The target is Axin interactor, dorsalization-associated protein.

Target sequence: MRGGAPGAAKFGCGGKWAWAAPELAAAAAGAVPRGSVDAATRARDHGSLERSGRGGAATGPAMSEVTRSLLQRWGASFRRGADFDSWGQLVEAIDEYQILARHLQKEAQAQHNNSEFTEEQKKTIGKIATCLELRSAALQSTQSQDEFKLEDLKKLEPILKNILTYNKEFPFDVQPVPLRRILAPGEEENLEFEDDEEEGGAGAGSPDSFPARVPGTLLPRLPSEPGMTLLTIKIEKIGLKDAGQCIDPYITVSVKDLNGIDLTPVQDTPVASRKEDTYVHFNVDIELQKHIEKLTKGAAIFFEFKHYKPKKRFTSTKCFAFMEMDEIKPGPIIIELYKKPTDFKRKKLQLLTKKPLYLHLHQTLHKE

Starting minibinder sequence: SREAAEYHVERMYKSLLKFTKSAKSKEAIIERAKLVIKNLKQAIENHKDDPEAVEIMEEFLAALEMFLRMLQQ

Predicted structure:
């Protein structure tokens, strides 16, 4: 793969990154003009604390417990975005900020009788959402005179976390922005999210309608070996413009070498447990069928989203994602979606949408 | 810390490489590289009190600036 590896120790690019400019240049030489993708990038690899996992069942628990849990999720999302921002991971930061801003503005615009926040609190929440959008815009501009700085944004974290007791004047002269103007350009039609009522998934194949622990073609975890590492990948959800229209959606998981040859048995998830307008939720664990130390160099894990086409009477791949070996780390990861057909050699990738949509995963490593 | 800087720099590299492989034009790649460089410079300032992190990020910055020059020749 690196036959053109320019391994020449060039002056001015020494050390660990000596190969980076040549490798990037080789990749750029292979680029094919097909239009601009300047706004559609992969760097949106991070999941948020999504509200789909929130217990939206209105129950006897006090409303303050539901609100406290919501504020914890908002605070975590804010901190993740700011952490990405502080390290220059601009696309991850933008994604976190935009998701959080949508959630905040939805709450800020909620009717008085449908909201747990006072009107003054809603106004403050809406102003925080505006600041998140301002920072997001600043990160996307190479030329900015009045840049909303990370230092300014960070002043809002304690305000958000303590919204129920905040009684001071908001530190920036901004106004709330309507939620429906905060758009992901790739799929800009999903303005109304977060009917996180779990009852809404009644039409999907619920995990409760099947034995939860014996999925169709899913395989069990391999036996532990001393000094070896096993990987469990939870497939949480996939973001799609027309997610609710997919019939019998499932994901095929494979592990391929650089030539597209299978390294492990292929696994299919069960049909998804829940669908929304913009997400298909799986929440299914995939046990990698090889210790990660035994994978060949350049191996990748592929995720093919498949659905039934009733007019054509077959199941087909709608899109795919992949994770390369250097992305194996404990914790959440989001991976951009690419257009079919699946390119197992990873030579001619095309993003599914102009602004990326993502597969949301959580990785767990098991080492003895 | 050093480990955090290494993690984020490696993520930035991988992200840029994947973008570059999928980009539709050289101009799109140039614009993305400029944006990554701008934000990496800000990250260096944000972590100026961590000399190990700065060293790692500056080494990566030099590689990105070389890449940008190679694109613009």
């Amino acid at each position: 793969m690196r036959g053109g590896a320019p391994g020449a120790a060039k002056f001015g690019c020494g050390g660990k990154w000596a190969w980076a400019a040549p490798e990037l240049a080789a990749a750029a030489a292979g680029a094919v003009p097909r239009g601009s993708v300047d706004a559609a990038t992969r760097a949106r690899d991070h999941g948020s604390l999504e509200r789909s996992g929130r217990g939206g069942a209105a129950t006897g628990p006090a409303m303050s417990e539901v609100t406290r849990s919501l504020l914890q999720r908002w605070g975590a999302s804010f901190r993740r975005g700011a952490d990405f921002d502080s390290w220059g991971q601009l696309v991850e930061a933008i994604d976190e900020y935009q998701i959080l801003a949508r959630h905040l503005q939805k709450e800020a615009q909620a009717q008085h009788n449908n909201s747990e926040f006072t009107e003054e609190q809603k106004k403050t929440i809406g102003k925080i959402a505006t600041c998140l959008e301002l920072r997001s815009a600043a990160l996307q501009s190479t030329q900015s005179q009045d840049e909303f700085k990370l230092e300014d944004l960070k002043k809002l974290e304690p305000i958000l976390k303590n919204i129920l007791t905040y009684n001071k004047e908001f530190p920036f002269d901004v106004q709330p922005v309507p939620l429906r103007r905060i758009l992901a350009p790739g799929e800009e039609e999903n303005l109304e999210f977060e009917d996180d009522e779990e009852e809404g998934g009644a039409g999907a194949g619920s995990p409760d309608s099947f034995p939860a622990r014996v999925p169709g073609t899913l395989l069990p975890r391999l036996p532990s070996e001393p000094g070896m590492t096993l990987l469990t990948i939870k497939i949480e959800k996939i973001g799609l413009k027309d997610a609710g229209q997919c019939i019998d959606p499932y994901i095929t998981v494979s592990v391929k070498d650089l030539n597209g040859i299978d390294l492990t048995p292929v696994q299919d998830t069960p049909v998804a447990s829940r669908k929304e307008d913009t997400y298909v939720h799986f929440n299914v664990d995939i046990e990698l069928q090889k210790h990660i130390e035994k994978l060949t160099k350049g191996a990748a894990i592929f995720f093919e989203f498949k659905h039934y086409k009733p007019k054509k009477r077959f199941t087909s791949t709608k899109c795919f994602a992949f994770m390369e070996m250097d992305e194996i780390k404990p914790g959440p990861i989001i991976i951009e979606l690419y257009k079919k057909p699946t390119d197992f050699k990873r030579k001619k990738l095309q993003l599914l949408t102009k602004k990326p949509l993502y597969l949301h995963l959580h990785q767990t490593l098991h080492k003895e | 810390s050093r480990e955090a800087a290494e993690y984020h720099v490696e993520r930035m590299y991988k992200s840029l490489l994947k973008f570059t492989k999928s980009a539709k034009s050289k101009e799109a790649i140039i614009e993305r590289a400029k944006l990554v460089i701008k934000n990496l410079k800000q990250a260096i300032e944000n972590h100026k009190d961590d000399p190990e992190a700065v060293e790692i990020m500056e080494e990566f910055l030099a590689a990105l600036e070389m890449f940008l020059r190679m694109l613009q020749q």

All structures and binding outcomes here are computational estimates, and none has been measured.

## Round 1: A4H

With A4H, the modelled complex seems about as tightly bound as the starting design. Alanine and histidine at this position in binder helix 1 both rest against target Trp87, and the larger side chain finds no new partner. The starting design remains the incumbent.

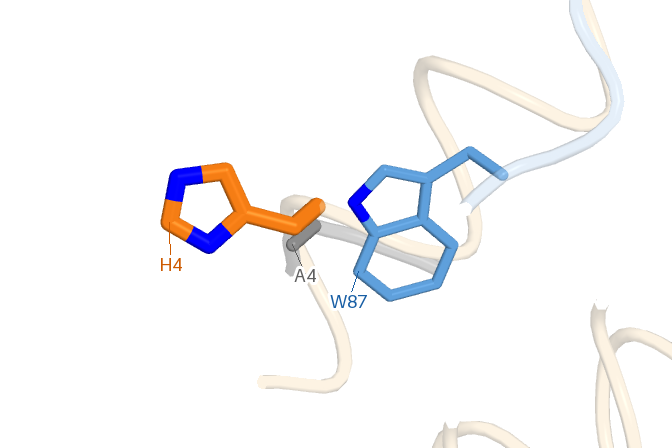
A4H beside target Trp87, with the old side chain in gray, the new one in orange and the target's residues in blue. In every panel, a dashed line is a polar contact in that particular model; only those that persist from model to model count as bonds in the text.

## Round 2: E6Y

For E6Y, the direction of predicted binding is upward. The glutamate in helix 1 has no steady partner, whereas tyrosine lies against target Gly12, plausibly because glycine leaves the backbone open to a flat ring. The binder also shifts: its Tyr7 hydrogen-bonds to the backbone of target Pro332, its Glu10 forms a salt bridge with target Lys329, and its Arg11 meets target Ile333. The gain may owe something to this repositioning. E6Y is carried forward.

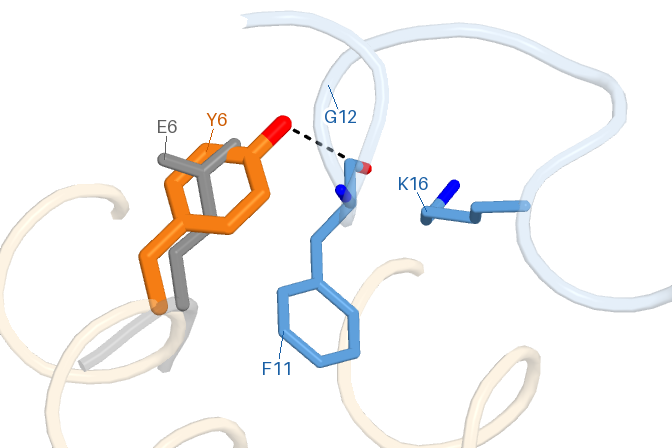
E6Y with target Phe11, Gly12 and Lys16.

## Round 3: M70Q

M70Q leaves predicted binding essentially unchanged. Methionine in helix 3 covers target Ala21 and Ala25, which the more polar glutamine only grazes. Binder Tyr6 meanwhile picks up target Trp17, possibly offsetting the loss. The incumbent keeps Met70.

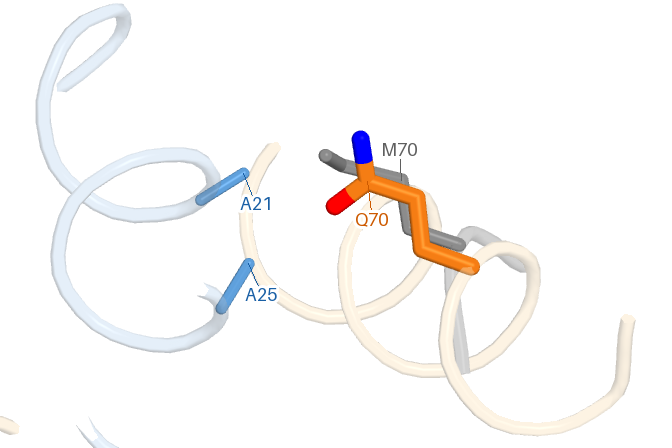
M70Q with target Ala21 and Ala25.

## Round 4: M12Q

With M12Q, the predicted complex seems much more tightly bound. Methionine in helix 1 only brushes target Trp87, Gly88 and Gln89, while glutamine settles against Gly88 and Gln89. An amide probably suits this patch of backbone and polar side chain better than a thioether does. Elsewhere, binder Tyr6 gains contact with target Lys16, and the backbone of binder His8 loses its hydrogen bond to target Gln89. M12Q joins the incumbent.

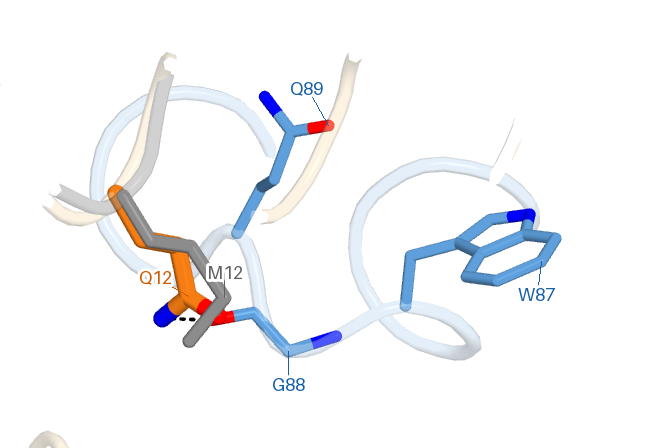
M12Q with target Trp87, Gly88 and Gln89.

## Round 5: N39R

N39R sends predicted binding sharply downward. Asparagine in helix 2 touches target Leu90 and hydrogen-bonds to the backbone of target Leu139, but arginine makes no lasting contact. The binder moves, breaking the salt bridge from its Arg11 to target Glu92 and pulling its Gln12 and Leu35 off target Gly88 and Gln140, respectively. A long, charged side chain likely does not fit here. The edit is dropped.

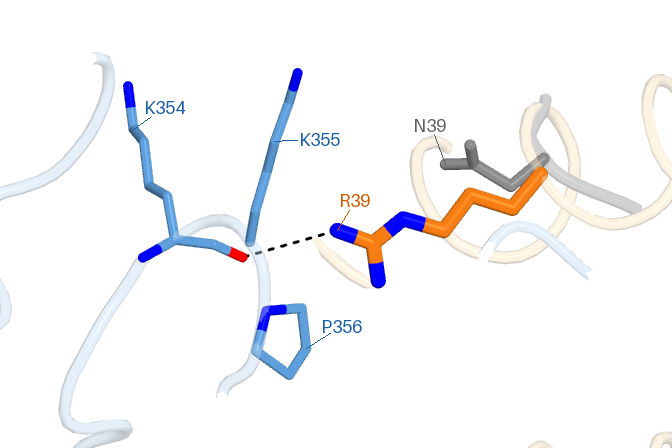
N39R, with the old binder laid onto the new pose and target Lys354, Lys355 and Pro356 drawn.

## Round 6: Q12R

Q12R greatly weakens predicted binding. Arginine still reaches target Gln89 but gives up Gly88. New contacts further along helix 1, from binder Ser15 to target Glu336 and from binder Phe19 to target Leu351, do not compensate. Since methionine also fares much worse than glutamine, a close fit against Gly88 may be what matters. The incumbent keeps Gln12.

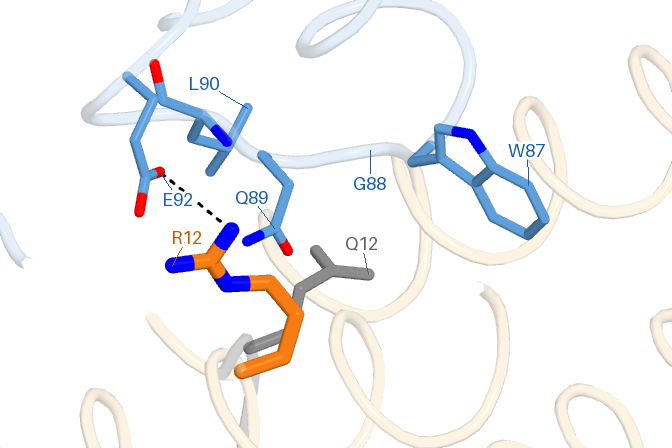
Q12R with target Trp87, Gly88, Gln89, Leu90 and Glu92.

## Round 7: K14R/A43H

With K14R/A43H, the modelled complex seems far more loosely bound. In the incumbent, Lys14 of helix 1 sits in the target's acidic patch of Glu324, Asp326 and Glu327, forming salt bridges with Glu324 and Asp326. Binder Ala43, in helix 2, lies against target Trp87. The variant cannot be placed reliably, so its contacts are unknown, and this round cannot divide the blame between the edits. Neither is kept.

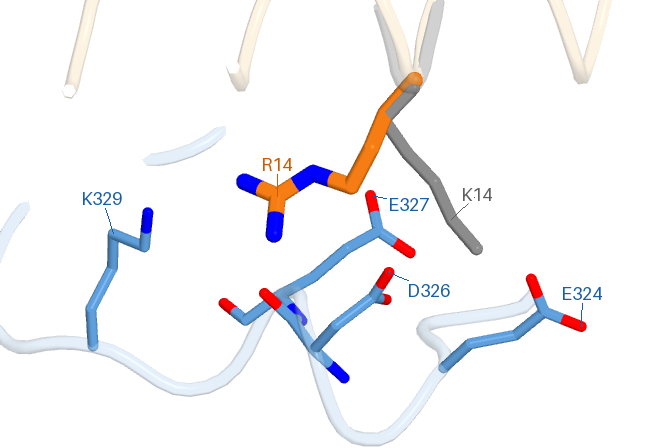
K14R, with the variant laid onto the earlier design's pose near target Glu324, Asp326, Glu327 and Lys329.

## Round 8: H47W

For H47W, predicted binding falls steeply. Histidine in helix 2 hydrogen-bonds to the backbone of target Ser86 and leans on target Trp87. With tryptophan, no dependable binding position emerges. The larger ring may be unable to keep that hydrogen-bond geometry, though there are no reliable new contacts to confirm it. The incumbent stands.

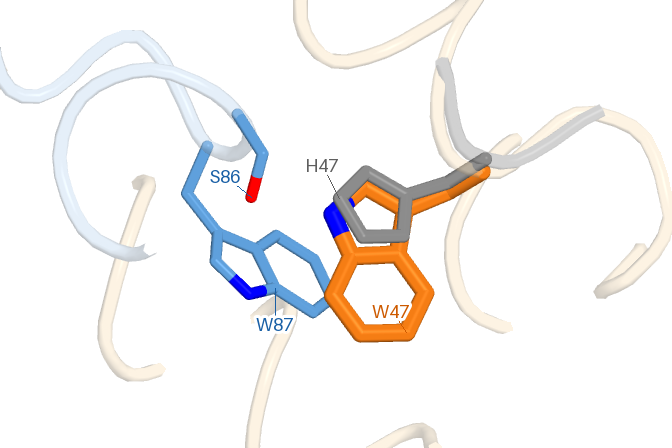
H47W, with the variant laid onto the earlier design's pose beside target Ser86 and Trp87.

## Round 9: R32V

R32V is predicted to weaken binding severely. Arginine in helix 2 only skims target Val91, yet the valine variant has no trustworthy placement on the target. So faint a contact does not explain so large a loss. Valine's poor helix propensity or the removed charge could play a part. Binder Arg32 stays.

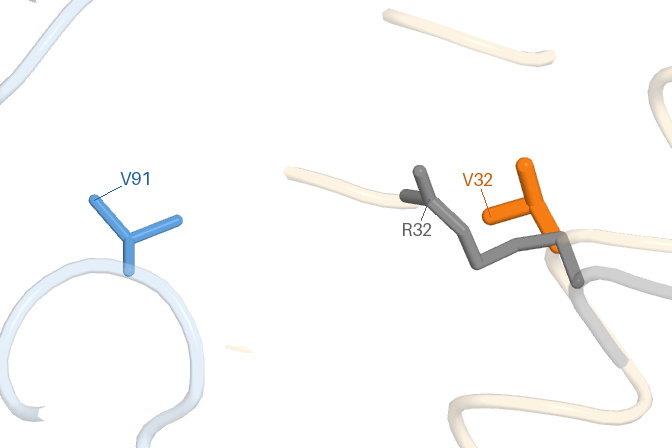
R32V with target Val91.

## Round 10: R11S

With R11S, the computed complex seems about as tightly bound as the incumbent. Arginine in helix 1 forms salt bridges with target Glu92 and Glu327 and touches target Ile333. Serine instead hydrogen-bonds to target Gln89. Binder Glu10 also loses target Trp17 and Lys329, and binder Lys14 loses its packing against target Glu324. The contacts do not explain why these losses cost so little. The edit is not adopted.

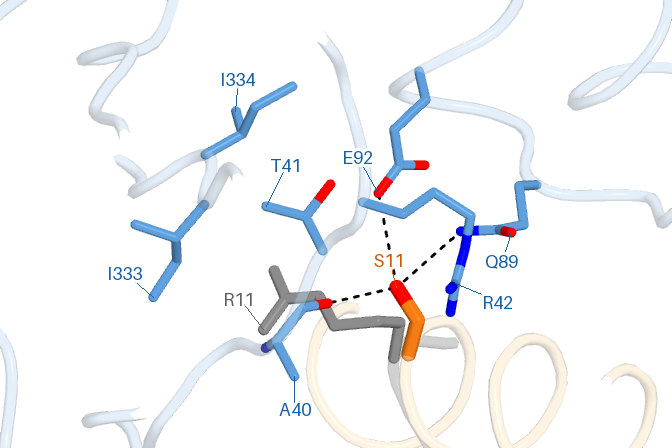
R11S with target residues including Arg42, Gln89, Glu92 and Ile333.

## Round 11: K14R

For K14R alone, the direction of predicted binding is downward. Arginine keeps the positive charge but holds none of lysine's contacts with target Glu324, Asp326 and Glu327. The patch appears to suit lysine's compact ammonium group better than a broad guanidinium. The loss is smaller than with K14R/A43H, which suggests that A43H adds harm in that pair. The incumbent keeps Lys14.

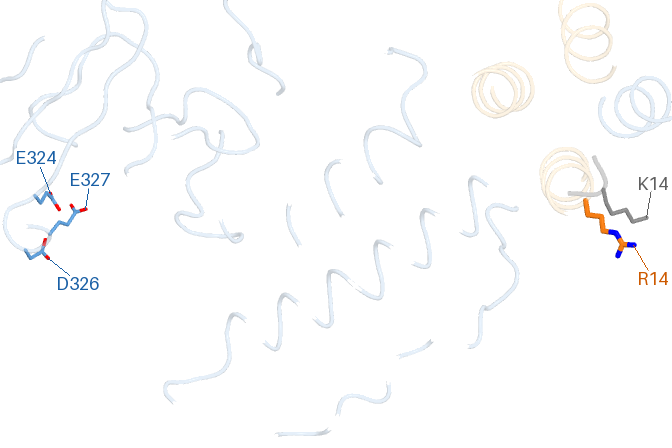
K14R with target Glu324, Asp326 and Glu327.

## Round 12: F67Y

F67Y leaves computed binding about where it is. Either ring in helix 3 covers target Ala21, Leu24 and Ala25, and tyrosine adds a hydrogen bond to the Leu24 backbone. However, binder Met70 loses target Ala25, and binder Lys24 comes near the like-charged target Lys339. These effects may cancel out. The incumbent is unchanged.

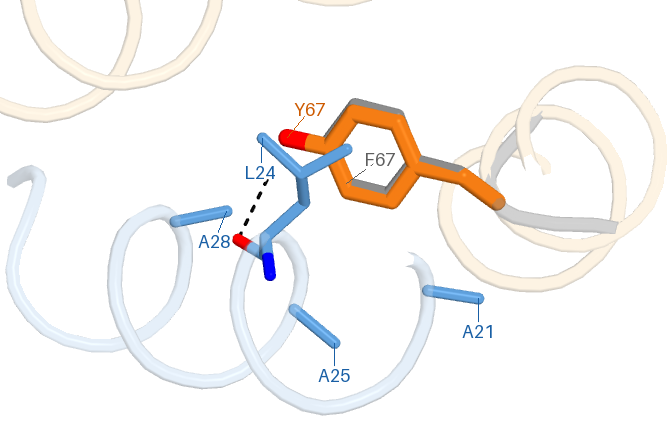
F67Y with target Ala21, Leu24, Ala25 and Ala28.

## Round 13: R11Y

With R11Y, the predicted complex seems much more loosely bound. Tyrosine touches and hydrogen-bonds to target Glu92, in place of arginine's salt bridges. Binder Tyr6 gains a hydrogen bond to the backbone of target Cys13, but binder Glu10 parts from target Lys329 and binder Gln12 from target Gly88. Serine gives up the same salt bridges at little cost, so the likelier problem is a rigid ring disturbing its neighbours, including Gln12. The edit is dropped.

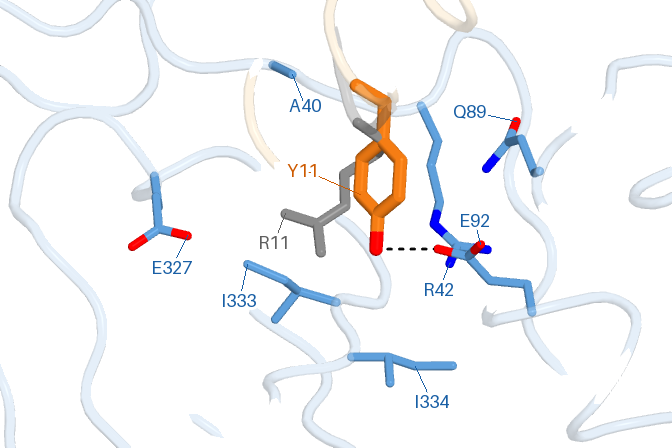
R11Y with target residues including Gln89, Glu92, Glu327 and Ile333.

## Round 14: H47L/E59K

H47L/E59K moves predicted binding far downward. Leucine's side chain cannot make the hydrogen bond that binder His47 offers to the backbone of target Ser86. The other edit reverses a charge in helix 3, where glutamate has only glancing contact with target Gly15, Lys16 and Trp17. The variant's position on the target is uncertain. Losing His47 is a plausible cause given H47W, but neither edit is isolated, and both are discarded.

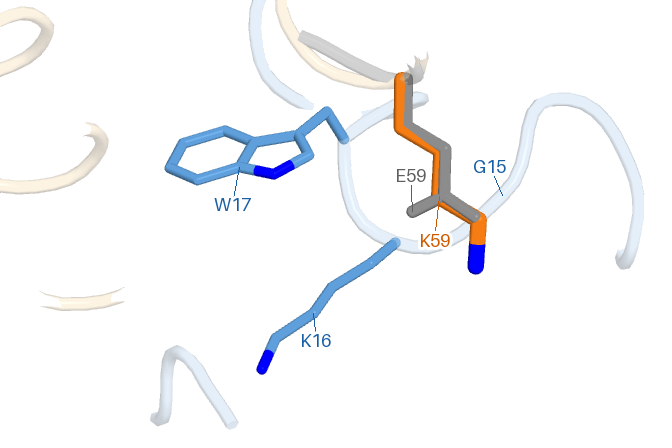
E59K, with the variant laid onto the earlier design's pose near target Gly15, Lys16 and Trp17.

## Round 15: A4E/N39V

A4E/N39V strengthens predicted binding. Binder Glu4 rests on target Trp87, as alanine does. Binder Val39 gives up asparagine's hydrogen bond to target Leu139 but touches target Gly88 as well as Leu90. A compact nonpolar group plausibly suits this spot where arginine does not.

Helix 2 also engages more widely: binder Arg32 meets target Leu90, binder Leu35 meets target Leu139, and binder Lys38 hydrogen-bonds to the backbone of target Gln143. Binder Gln12 loses contact with target Gln89. Neither edit can be credited alone, and both enter the incumbent.

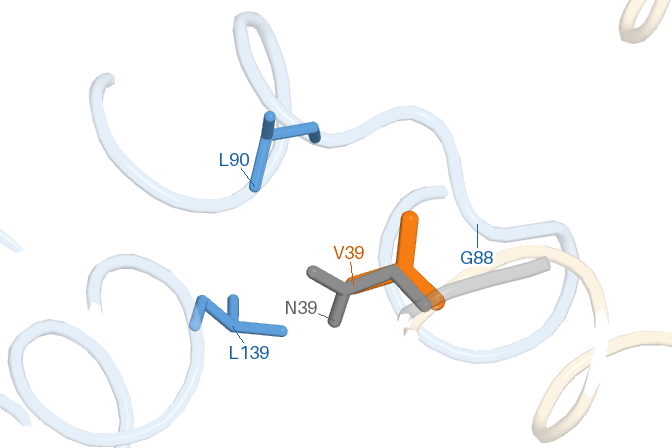
N39V with target Gly88, Leu90 and Leu139.

## Round 16: S22A

With S22A, the modelled complex seems more tightly bound. Serine near the end of helix 1 touches only target Leu349, whereas alanine nestles among target Tyr338, Leu349 and Leu351. Removing the hydroxyl probably lets the helix sit closer to this hydrophobic patch. Binder Phe19 also gains target Leu351, and binder Lys21 gains target Ala27. S22A is carried forward.

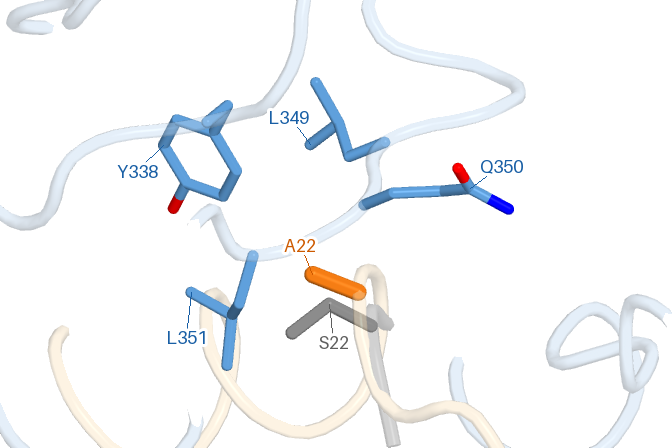
S22A with target Tyr338, Leu349, Gln350 and Leu351.

## The final design

The best design overall carries A4E/E6Y/M12Q/S22A/N39V. It is predicted to bind far better than the start, and its interface is modelled with confidence.

Final sequence: SREEAYYHVERQYKSLLKFTKAAKSKEAIIERAKLVIKVLKQAIENHKDDPEAVEIMEEFLAALEMFLRMLQQ

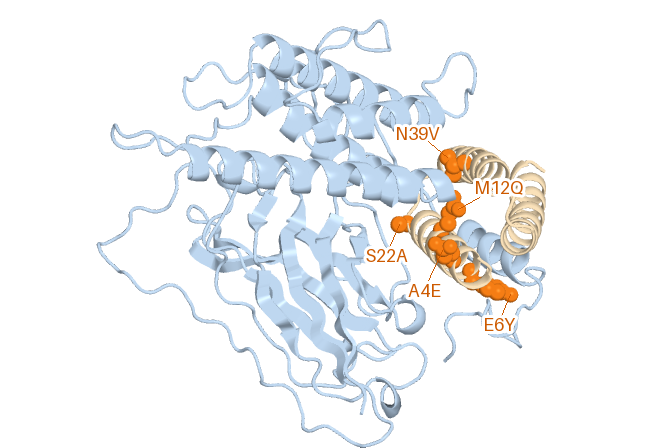
The whole final complex, with the target in pale blue, the binder in pale orange and the side chains that differ from the start as orange spheres.

## What this target wants from a binder

The predictions favor a close fit around the target stretch from Ser86 to Leu90. On the binder, that means a neutral amide at position 12 against target Gly88, histidine at 47 bonding to the target Ser86 backbone, and probably a small residue at 43 beside target Trp87. A compact valine at binder position 39 does well in combination with Glu4.

Along binder helix 1, they favor tyrosine at 6 against the target's glycine-rich loop, lysine at 14 for target Glu324 and Asp326, and a small nonpolar residue at 22 for target Tyr338, Leu349 and Leu351. Binder Tyr13, Leu16, Leu17 and Phe67 supply aromatic and aliphatic cover for target Leu24, though only Phe67 is varied here.

A4H, R11S, F67Y and M70Q are tolerated without a predicted gain. The predictions argue against arginine at binder positions 12, 14 and 39, tyrosine at 11, tryptophan at 47 and valine at 32. Even a swap that preserves charge, or one at a residue that hardly meets the target, can lower predicted binding.